Biochemist: The target is a carrier domain-containing protein, possibly just one domain of it: MTTSTDLSHDRIKAVVVAALADVLDEPLADTGDDIRLFDDLNLDSTSVLGLLMNLEDSLRMEVDPDSLEQDHLATIGSLTEFVAATLRNG

The starting binder is a nanobody: EVQLVESGGGLVQPGGSLRLSCAASGFTFSKSSMSWVRQAPGKGLEWVADIIWGGNPTYYVDSVKGRFTISRDNAKKSLYLQMNSLRAEDTAVYYCARGVPLYSDLEDFDHRGQGTLVTVSS

The two are predicted to dock like this:
């Protein structure tokens, strides 16, 4: 029996990765939690709104763009945790 | 209008197999993550499996791992659940759903179909 908390993280992360791949218009070669969105994936800051819209649609959630801080956008892991927290509160 | 129509349920003996289908319309199927949830008689909804759009990673509740396989055909806008080695505890109404149901009250998940009944009984 696997612990249930890791399964939820893995499912949320998979959605995050899919949204990133969509806005970057390419598959991601490395999806580790420490992968940096801007420095490693070359995410353009103008793509952040499109990223949020993809996440909202996939997870049926609402994200206030003003609640999104720089630390949330640092890595795949930090974005995944932000999405998880948003789902718990939303 | 979002529509999801499940089919393929029926009566099967323990150890048997069934393949469930879900026909989807009213949304961009190929860019949607999809899931199966089920409801046993007298019980609440239980998440069964997800298939995430893009690379199509799949996830399963522990009780069905190795026995059930979720899959999709984007050209036919269809979602499938292959169920093998069925057990009495798999008896339930099975629903397909748009999205990845996390942390939420599954009873309020508003993009699910009418369901298809699977009965596993000797």
């Amino acid at each position: 029996m696997t612990t249930s908390t890791d399964l939820s993280h893995d499912r949320i992360k998979a959605v995050v990765v899919a949204a990133l791949a969509d806005v970057l218009d390419e598959p991601l070669a490395d999806t580790g939690d420490d992968i940096r969105l801007f420095d490693d994936l070359n995410l353009d800051s103008t793509s952040v709104l499109g990223l949020l819209m993809n996440l909202e649609d996939s997870l049926r959630m609402e994200v206030d763009p003003d609640s999104l801080e720089q630390d949330h956008l640092a890595t795949i892991g930090s974005l995944t945790e932000f999405v998880a927290a948003t789902l718990r509160n939303g | 209008e979002v529509q999801l129509v499940e089919s393929g349920g029926g009566l099967v003996q323990p150890g048997g197999s069934l393949r469930l289908s879900c026909a989807a319309s009213g949304f961009t199927f190929s860019k949607s993550s999809m899931s199966w949830v089920r409801q046993a008689p007298g019980k609440g909804l239980e998440w069964v499996a997800d298939i995430i759009w893009g690379g199509n990673p799949t996830y399963y509740v522990d009780s069905v791992k190795g026995r059930f396989t979720i899959s999709r055909d984007n050209a036919k806008k269809s979602l499938y659940l292959q169920m093998n080695s069925l057990r009495a505890e798999d008896t339930a109404v099975y629903y397909c759903a748009r999205g990845v149901p996390l942390y939420s009250d599954l009873e309020d998940f508003d993009h699910r179909g009418q369901g298809t009944l699977v009965t596993v009984s000797s």

Where do they meet?

Structural biologist: On a mostly helical surface. Numbering each chain sequentially, without an antibody scheme, the binder's CDR2 loop lies along the target from Leu7 to Asp22, while CDR3 reaches target Ser8, Ile12, Arg60, Leu87 and Arg88. Both loops meet target Arg11. All the structures and binding outcomes here are computational estimates, and none has been measured.

Biochemist: Imagine changing binder Asp50 to Trp and Leu102 to Phe. How would affinity compare with the start?

Structural biologist: Predicted affinity is far lower. Asp50 in CDR2 forms a salt bridge with target Arg11, and Leu102 in CDR3 rests against target Ser8, Arg11 and Ile12. The variant has no reliable placement, so I can only infer that losing the charge, crowding that arginine with rings, or both, is costly.

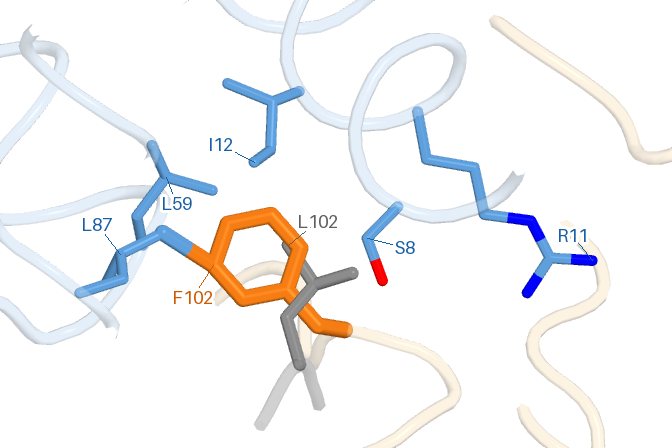
Binder Leu102 to Phe near target Ser8, Arg11 and Ile12, with the old side chain gray, the new one orange and target residues blue. These views use one predicted model apiece and draw its polar contacts as dashes; the description keeps to bonds found in a majority of the models.

Biochemist: Would Trp53 to Lys with Ser104 to Pro compromise the binder's hold?

Structural biologist: Unlikely; the predicted hold tightens greatly, making this the best design so far. Trp53 in CDR2 lies against target Ala18 and Asp22 and hydrogen-bonds to Ser58. Lysine keeps target Ala18, forms a salt bridge with Asp22 and hydrogen-bonds to Asn54, plausibly a better match for this polar edge. Binder Val100 gains contact with target Leu59, although binder Lys31 loses its salt bridge and Tyr59 a hydrogen bond. Neither residue at 104 touches the target steadily, but proline could shape CDR3, so the credit stays with the pair.

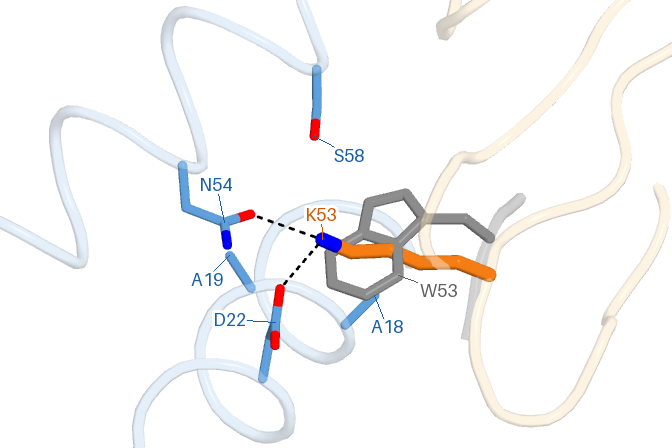
Binder Trp53 to Lys beside target Ala18, Asp22, Asn54 and Ser58.

Biochemist: Building on that, does binding go up, down or stay flat with Ile52 to Met and Tyr59 to Lys?

Structural biologist: Sharply down, in the prediction. Both CDR2 residues touch target Ala14, and Tyr59 also covers target Asp10 and Arg11. No dependable complex emerges. Lysine may fit poorly because it replaces a broad ring with a positive charge beside an arginine.

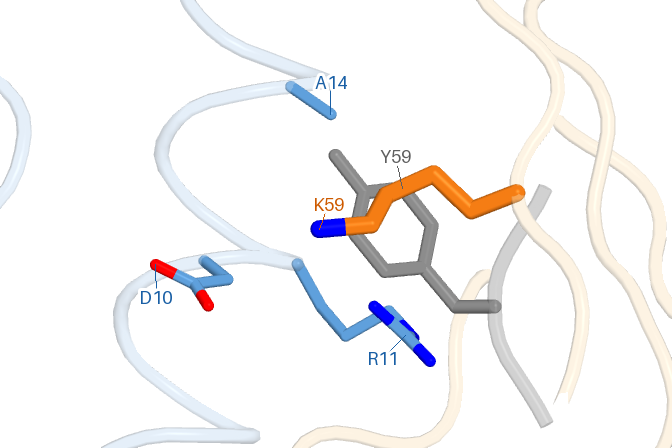
Binder Tyr59 to Lys beside target Asp10, Arg11 and Ala14.

Biochemist: Does Arg98 to Pro with Val100 to Phe bring stronger binding?

Structural biologist: No, predicted binding weakens. In CDR3, Arg98 pairs with target Asp57 despite sitting near the like-charged Arg60; proline simply leans on that arginine. Val100 touches target Val15 and Leu59 and shares a backbone hydrogen bond with Ser58. Phenylalanine adds target Arg11 but loses that bond. The binder shifts, gaining other bonds to target Ser58 while CDR2 gives up contacts with target Ala14 and Ala18, apparently a poor trade.

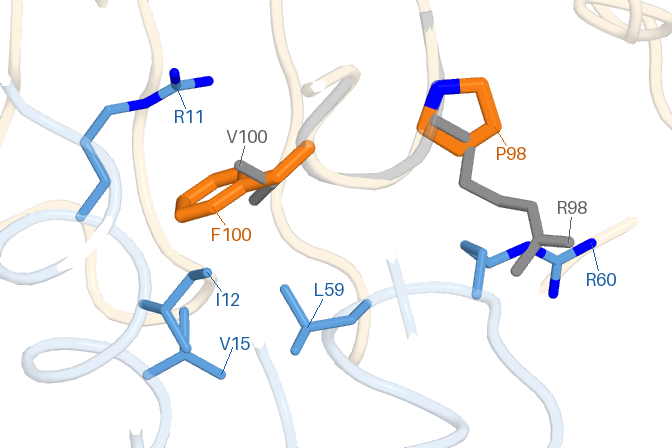
Binder Arg98 to Pro and Val100 to Phe near target Arg11, Val15, Leu59 and Arg60, with the old binder laid onto the new pose.

Biochemist: Suppose the only differences from the best design so far are Val100 to Ile and Tyr103 to Glu. How does affinity compare?

Structural biologist: It is predicted to be lower. Isoleucine retains target Val15 and the backbone bond to Ser58 but loses Leu59, perhaps fitting less neatly than valine. Neither tyrosine nor glutamate at 103 makes a lasting contact here, so the contacts don't explain that substitution's part.

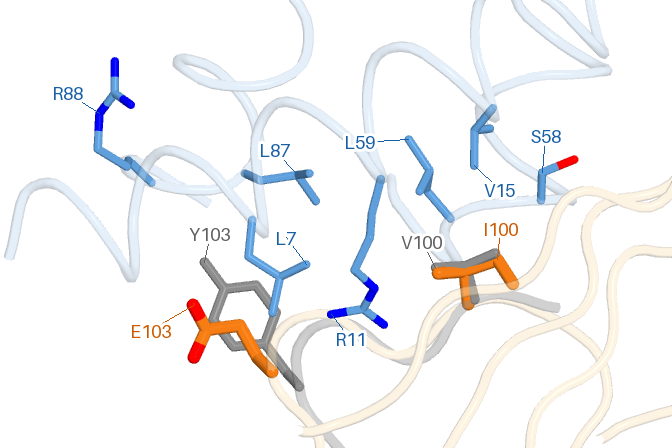
Binder Val100 to Ile and Tyr103 to Glu with target Val15, Ser58, Leu59, Leu87 and Arg88.

Biochemist: Would Arg98 to Glu with Leu102 to Ser loosen the hold?

Structural biologist: Yes, the modelled hold weakens. Glutamate swaps the salt bridge with target Asp57 for one with Arg60. Leu102 touches target Leu59 and Leu87 in this design, whereas serine keeps only the latter. Losing hydrophobic cover may outweigh any relief of charge repulsion.

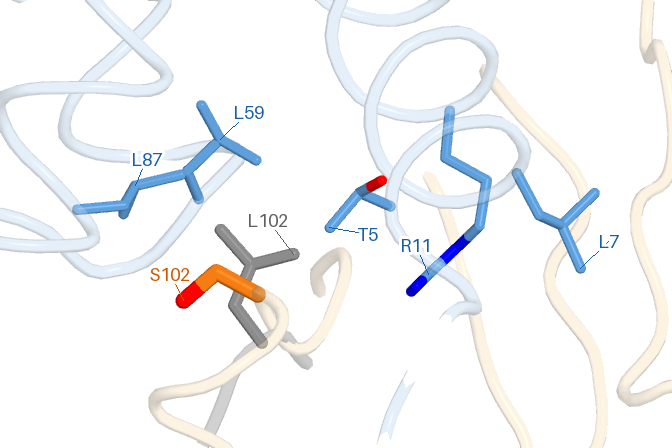
Binder Leu102 to Ser near target Arg11, Leu59 and Leu87.

Biochemist: Up, down or flat for Asp50 to Tyr with Gly99 to Glu?

Structural biologist: Far down, as computed, with no trustworthy bound arrangement. Tyrosine cannot reproduce the salt bridge to target Arg11. Gly99 in CDR3 only grazes target Ser58, but a side chain there might crowd the interface or restrict the loop's backbone.

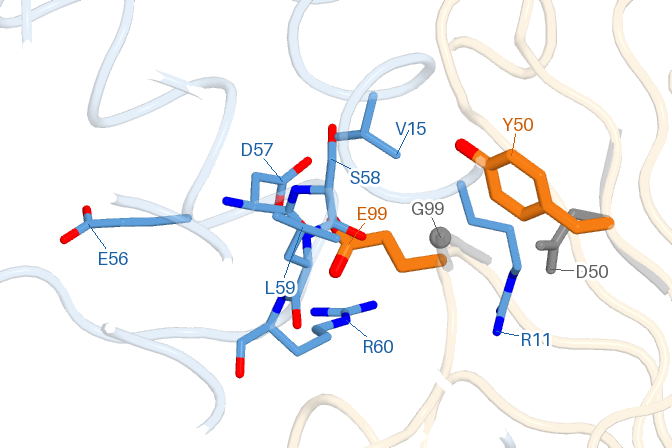
Binder Asp50 to Tyr and Gly99 to Glu, laid onto the earlier pose, near target Arg11, Asp57, Ser58 and Arg60.

Biochemist: Does Asp50 to Glu with Tyr59 to Gln strengthen binding?

Structural biologist: No, expected binding is much weaker, and the new contacts are uncertain. Both original residues meet target Arg11. Glutamate keeps the charge but extends it by a carbon, while glutamine removes the ring over target Asp10, Arg11 and Ala14. An acid at 50 seems insufficient by itself; its reach, the neighbouring ring, or both may matter.

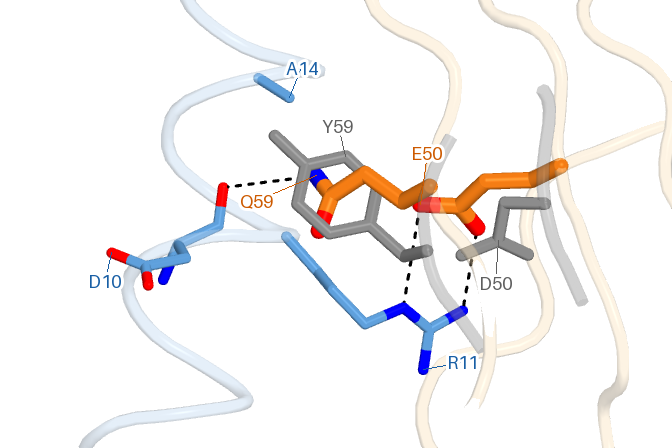
Binder Asp50 to Glu and Tyr59 to Gln beside target Asp10, Arg11 and Ala14.

Biochemist: Picture a variant with Tyr103 to Arg and Pro104 to Arg. How would its affinity compare?

Structural biologist: Predicted affinity is higher, and this becomes the best design so far. Neither old residue has a steady partner. Arg103 now hydrogen-bonds to the backbone of target Arg60, and Arg104 brushes target Arg88. Long hydrogen-bond donors may suit this region because they can reach exposed backbone carbonyls, even among positive side chains.

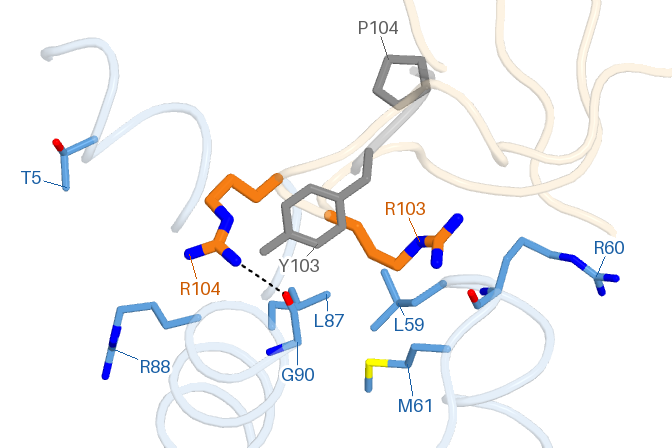
Binder Tyr103 to Arg and Pro104 to Arg near target Leu59, Arg60, Leu87 and Arg88.

Biochemist: Would Asp50 to Gly with Arg103 to Tyr compromise that design's hold?

Structural biologist: Yes, severely, according to the prediction. The variant removes both the acid paired with target Arg11 and the arginine bonded to the backbone of target Arg60. It finds no convincing position, so I cannot separate the two effects from this variant alone.

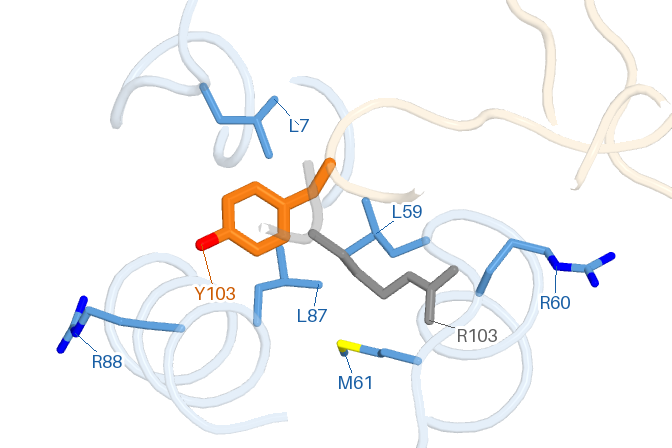
Binder Arg103 to Tyr near target Arg60, Leu87 and Arg88.

Biochemist: Up, down or flat for Leu102 to Val with Arg103 to Tyr?

Structural biologist: Up, in the prediction, and both substitutions carry forward. Valine keeps target Ser8, Arg11 and Ile12 while releasing Leu59 and Leu87. Tyrosine gives up the bond to target Arg60 but settles against Ser8, Ile12, Leu87 and Arg88, hydrogen-bonding to the last. Binder Arg104 now bonds to the backbone of target Leu59 and Arg60. The smaller valine may make room for the ring. This also suggests that Asp50 to Gly is the previous variant's main liability.

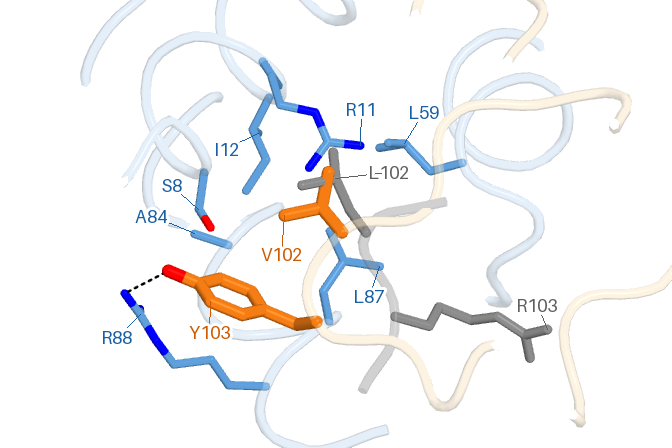
Binder Leu102 to Val and Arg103 to Tyr among target Ser8, Arg11, Ile12, Leu87 and Arg88.

Biochemist: Does Arg98 to Lys with Gly99 to Asp improve on the best design so far?

Structural biologist: No, computed binding falls steeply, leaving no clear docking geometry. Lysine could in principle preserve the salt bridge to target Asp57, though with different reach. Gly99 skims target Ser58 and Arg60, and I suspect there is little room for aspartate.

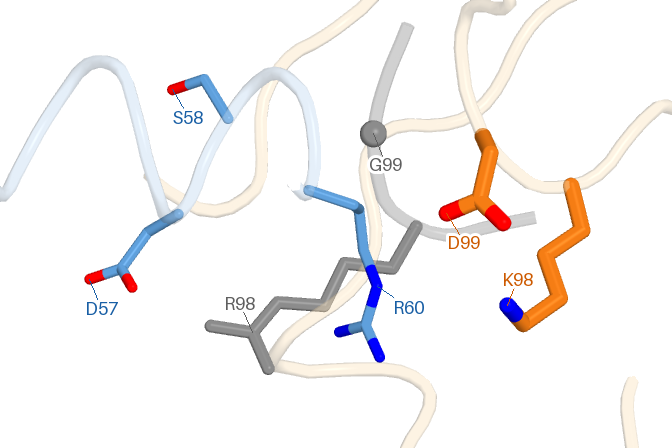
Binder Arg98 to Lys and Gly99 to Asp beside target Asp57, Ser58 and Arg60.

Biochemist: Imagine Val100 to Ser with Arg104 to Trp instead. What happens to affinity?

Structural biologist: It is predicted to be far lower, and the binder cannot be placed reliably. Serine offers little to replace valine's hydrophobic contact with target Val15 and Leu59. Tryptophan is unlikely to mimic arginine's bonds to the backbone of target Leu59 and Arg60. Either loss could contribute.

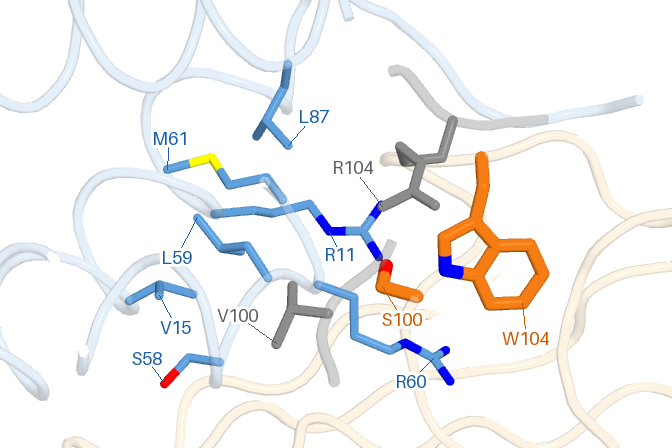
Binder Val100 to Ser and Arg104 to Trp near target Val15, Ser58, Leu59 and Arg60.

Biochemist: Would Asp50 to Ser with Arg104 to Gln weaken the hold?

Structural biologist: Yes, the expected hold is much weaker, with no settled structure to inspect. Both replacements can hydrogen-bond, but serine has no charge for target Arg11, and glutamine may be too short to reach the target backbone that Arg104 engages.

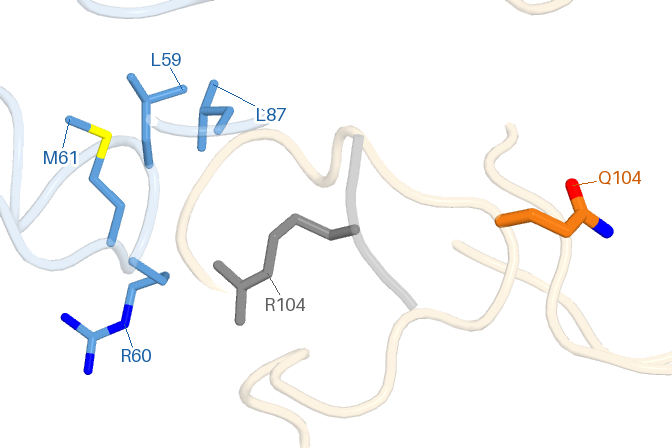
Binder Arg104 to Gln, laid onto the earlier pose, near target Leu59, Arg60 and Met61.

Biochemist: Up, down or flat for Ser32 to His with Arg104 to Leu?

Structural biologist: Predicted binding goes far down, and the bound arrangement is unresolved. Leucine's side chain cannot donate the hydrogen bonds that Arg104 makes to the target loop. That is the simpler explanation, since Ser32 in CDR1 has no consistent target contact, although histidine could disturb the binder itself.

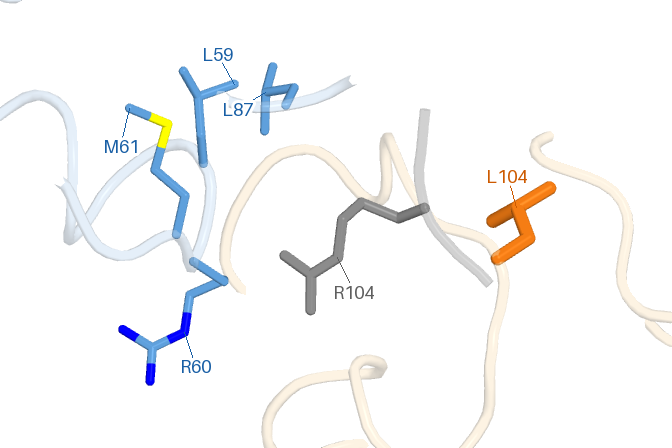
Binder Arg104 to Leu, laid onto the earlier pose, near target Leu59, Arg60 and Met61.

Biochemist: Does Gly99 to Phe with Pro101 to Ala give stronger binding?

Structural biologist: No, modelled binding is far weaker. Unlike glycine, Phe99 presses against target Arg11, Val15 and Leu59 and makes a backbone hydrogen bond to Arg60. But binder Val100 loses target Val15 and its backbone bond with Ser58. Ala101 makes only glancing contacts, and Pro101's backbone bond to target Arg11 passes to binder Val100. The ring seems to gain its contacts by displacing a loop that already fits.

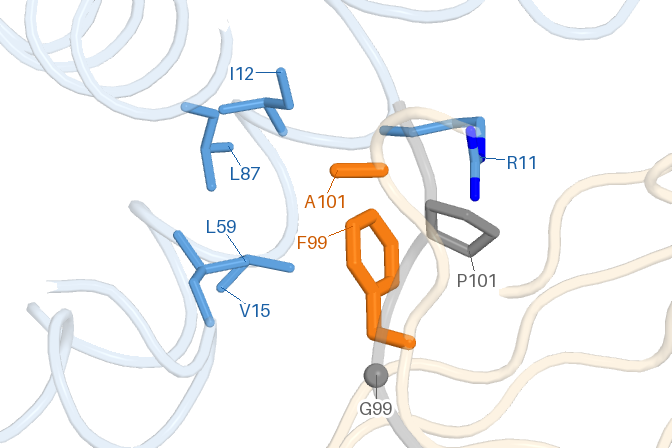
Binder Gly99 to Phe and Pro101 to Ala near target Arg11, Val15 and Leu59, with the old binder laid onto the new pose.

Biochemist: Consider Lys53 to Ile with Val100 to Gln. How would affinity compare?

Structural biologist: Much lower, by prediction, and no credible complex forms. Isoleucine cannot supply lysine's salt bridge to target Asp22 or its hydrogen bond to Asn54. Glutamine puts a polar group where valine meets target Val15 and Leu59. Each position probably receives chemistry that mismatches its surroundings.

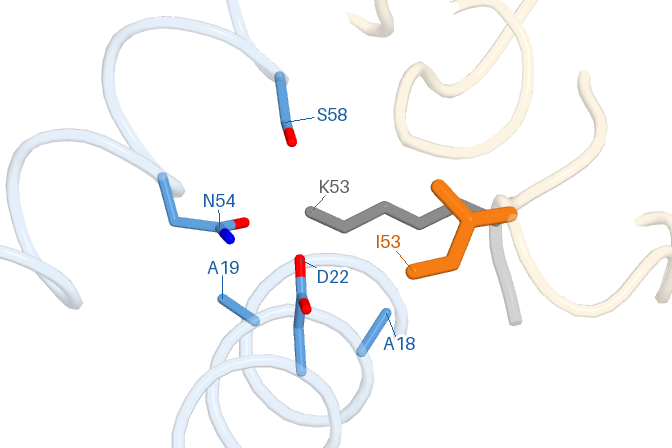
Binder Lys53 to Ile, laid onto the earlier pose, beside target Ala18, Asp22 and Asn54.

Biochemist: Would Tyr59 to Trp with Phe109 to Tyr compromise the hold?

Structural biologist: Yes, the predicted loss is large. Tryptophan keeps target Asp10 and Arg11 but exchanges Ala14 for Leu7. Phe109 in CDR3 rests against target Arg60, which tyrosine scarcely reaches. Binder Ile52 also loses target Val15, and other contacts come and go. The larger side chains may upset the fit, though these changes don't fully explain so great a drop.

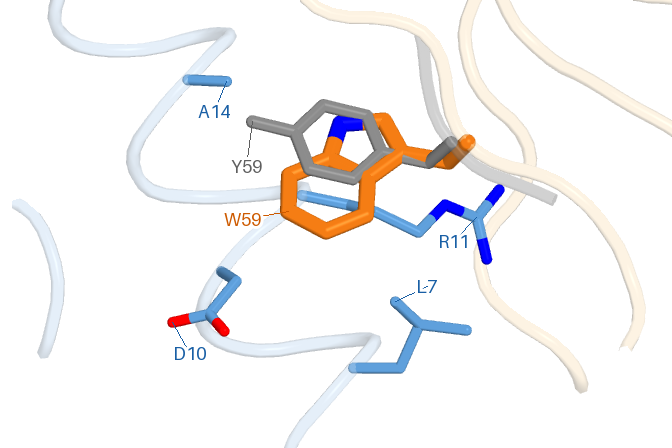
Binder Tyr59 to Trp beside target Leu7, Asp10, Arg11 and Ala14.

Biochemist: Which design ranks highest overall?

Structural biologist: The one differing from the start by Trp53 to Lys, Leu102 to Val and Ser104 to Arg, with tyrosine at 103. Its interface is confidently modelled, and its predicted binding is far better than the start's: EVQLVESGGGLVQPGGSLRLSCAASGFTFSKSSMSWVRQAPGKGLEWVADIIKGGNPTYYVDSVKGRFTISRDNAKKSLYLQMNSLRAEDTAVYYCARGVPVYRDLEDFDHRGQGTLVTVSS

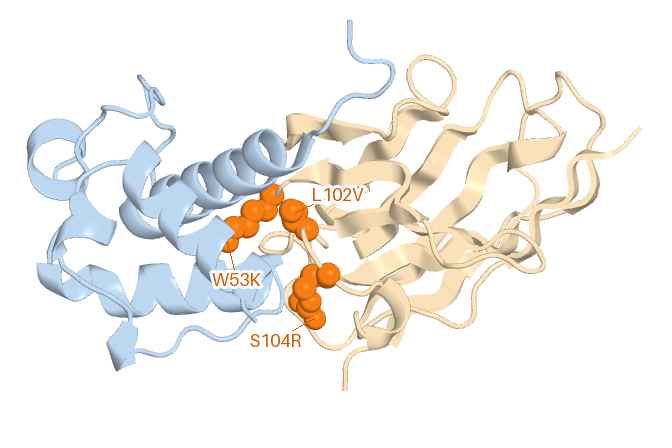
The whole final complex, with the target pale blue, the binder pale orange and side chains that differ from the start as orange spheres.

Biochemist: So what does this target want from a binder?

Structural biologist: The substitutions come in pairs, so preferences at single positions are inferences. Around target Arg11, the predictions favor a short acid at binder 50 and tyrosine at 59, supported by binder Trp47 and the backbone of Pro101. They favor binder Ile52 against target Ala14 and Val15, and a positive hydrogen-bond donor, binder Lys53, facing target Asp22 and Asn54.

In CDR3, they favor glycine at 99 and compact hydrophobic valines at 100 and 102, with Tyr103 lying between target Ile12, Leu87 and Arg88. Binder Arg98 pairs with target Asp57, and binder Arg104 reaches the backbone of target Leu59 and Arg60, while binder Phe109, Asp110 and His111 surround that target arginine.

They disfavor variants that replace binder Asp50 or Tyr59, add a side chain at 99, make 100 larger or polar, or remove Arg104 once it bonds to the target loop. Matching charge and reach while keeping the middle of CDR3 compact appears to matter more than adding bulk.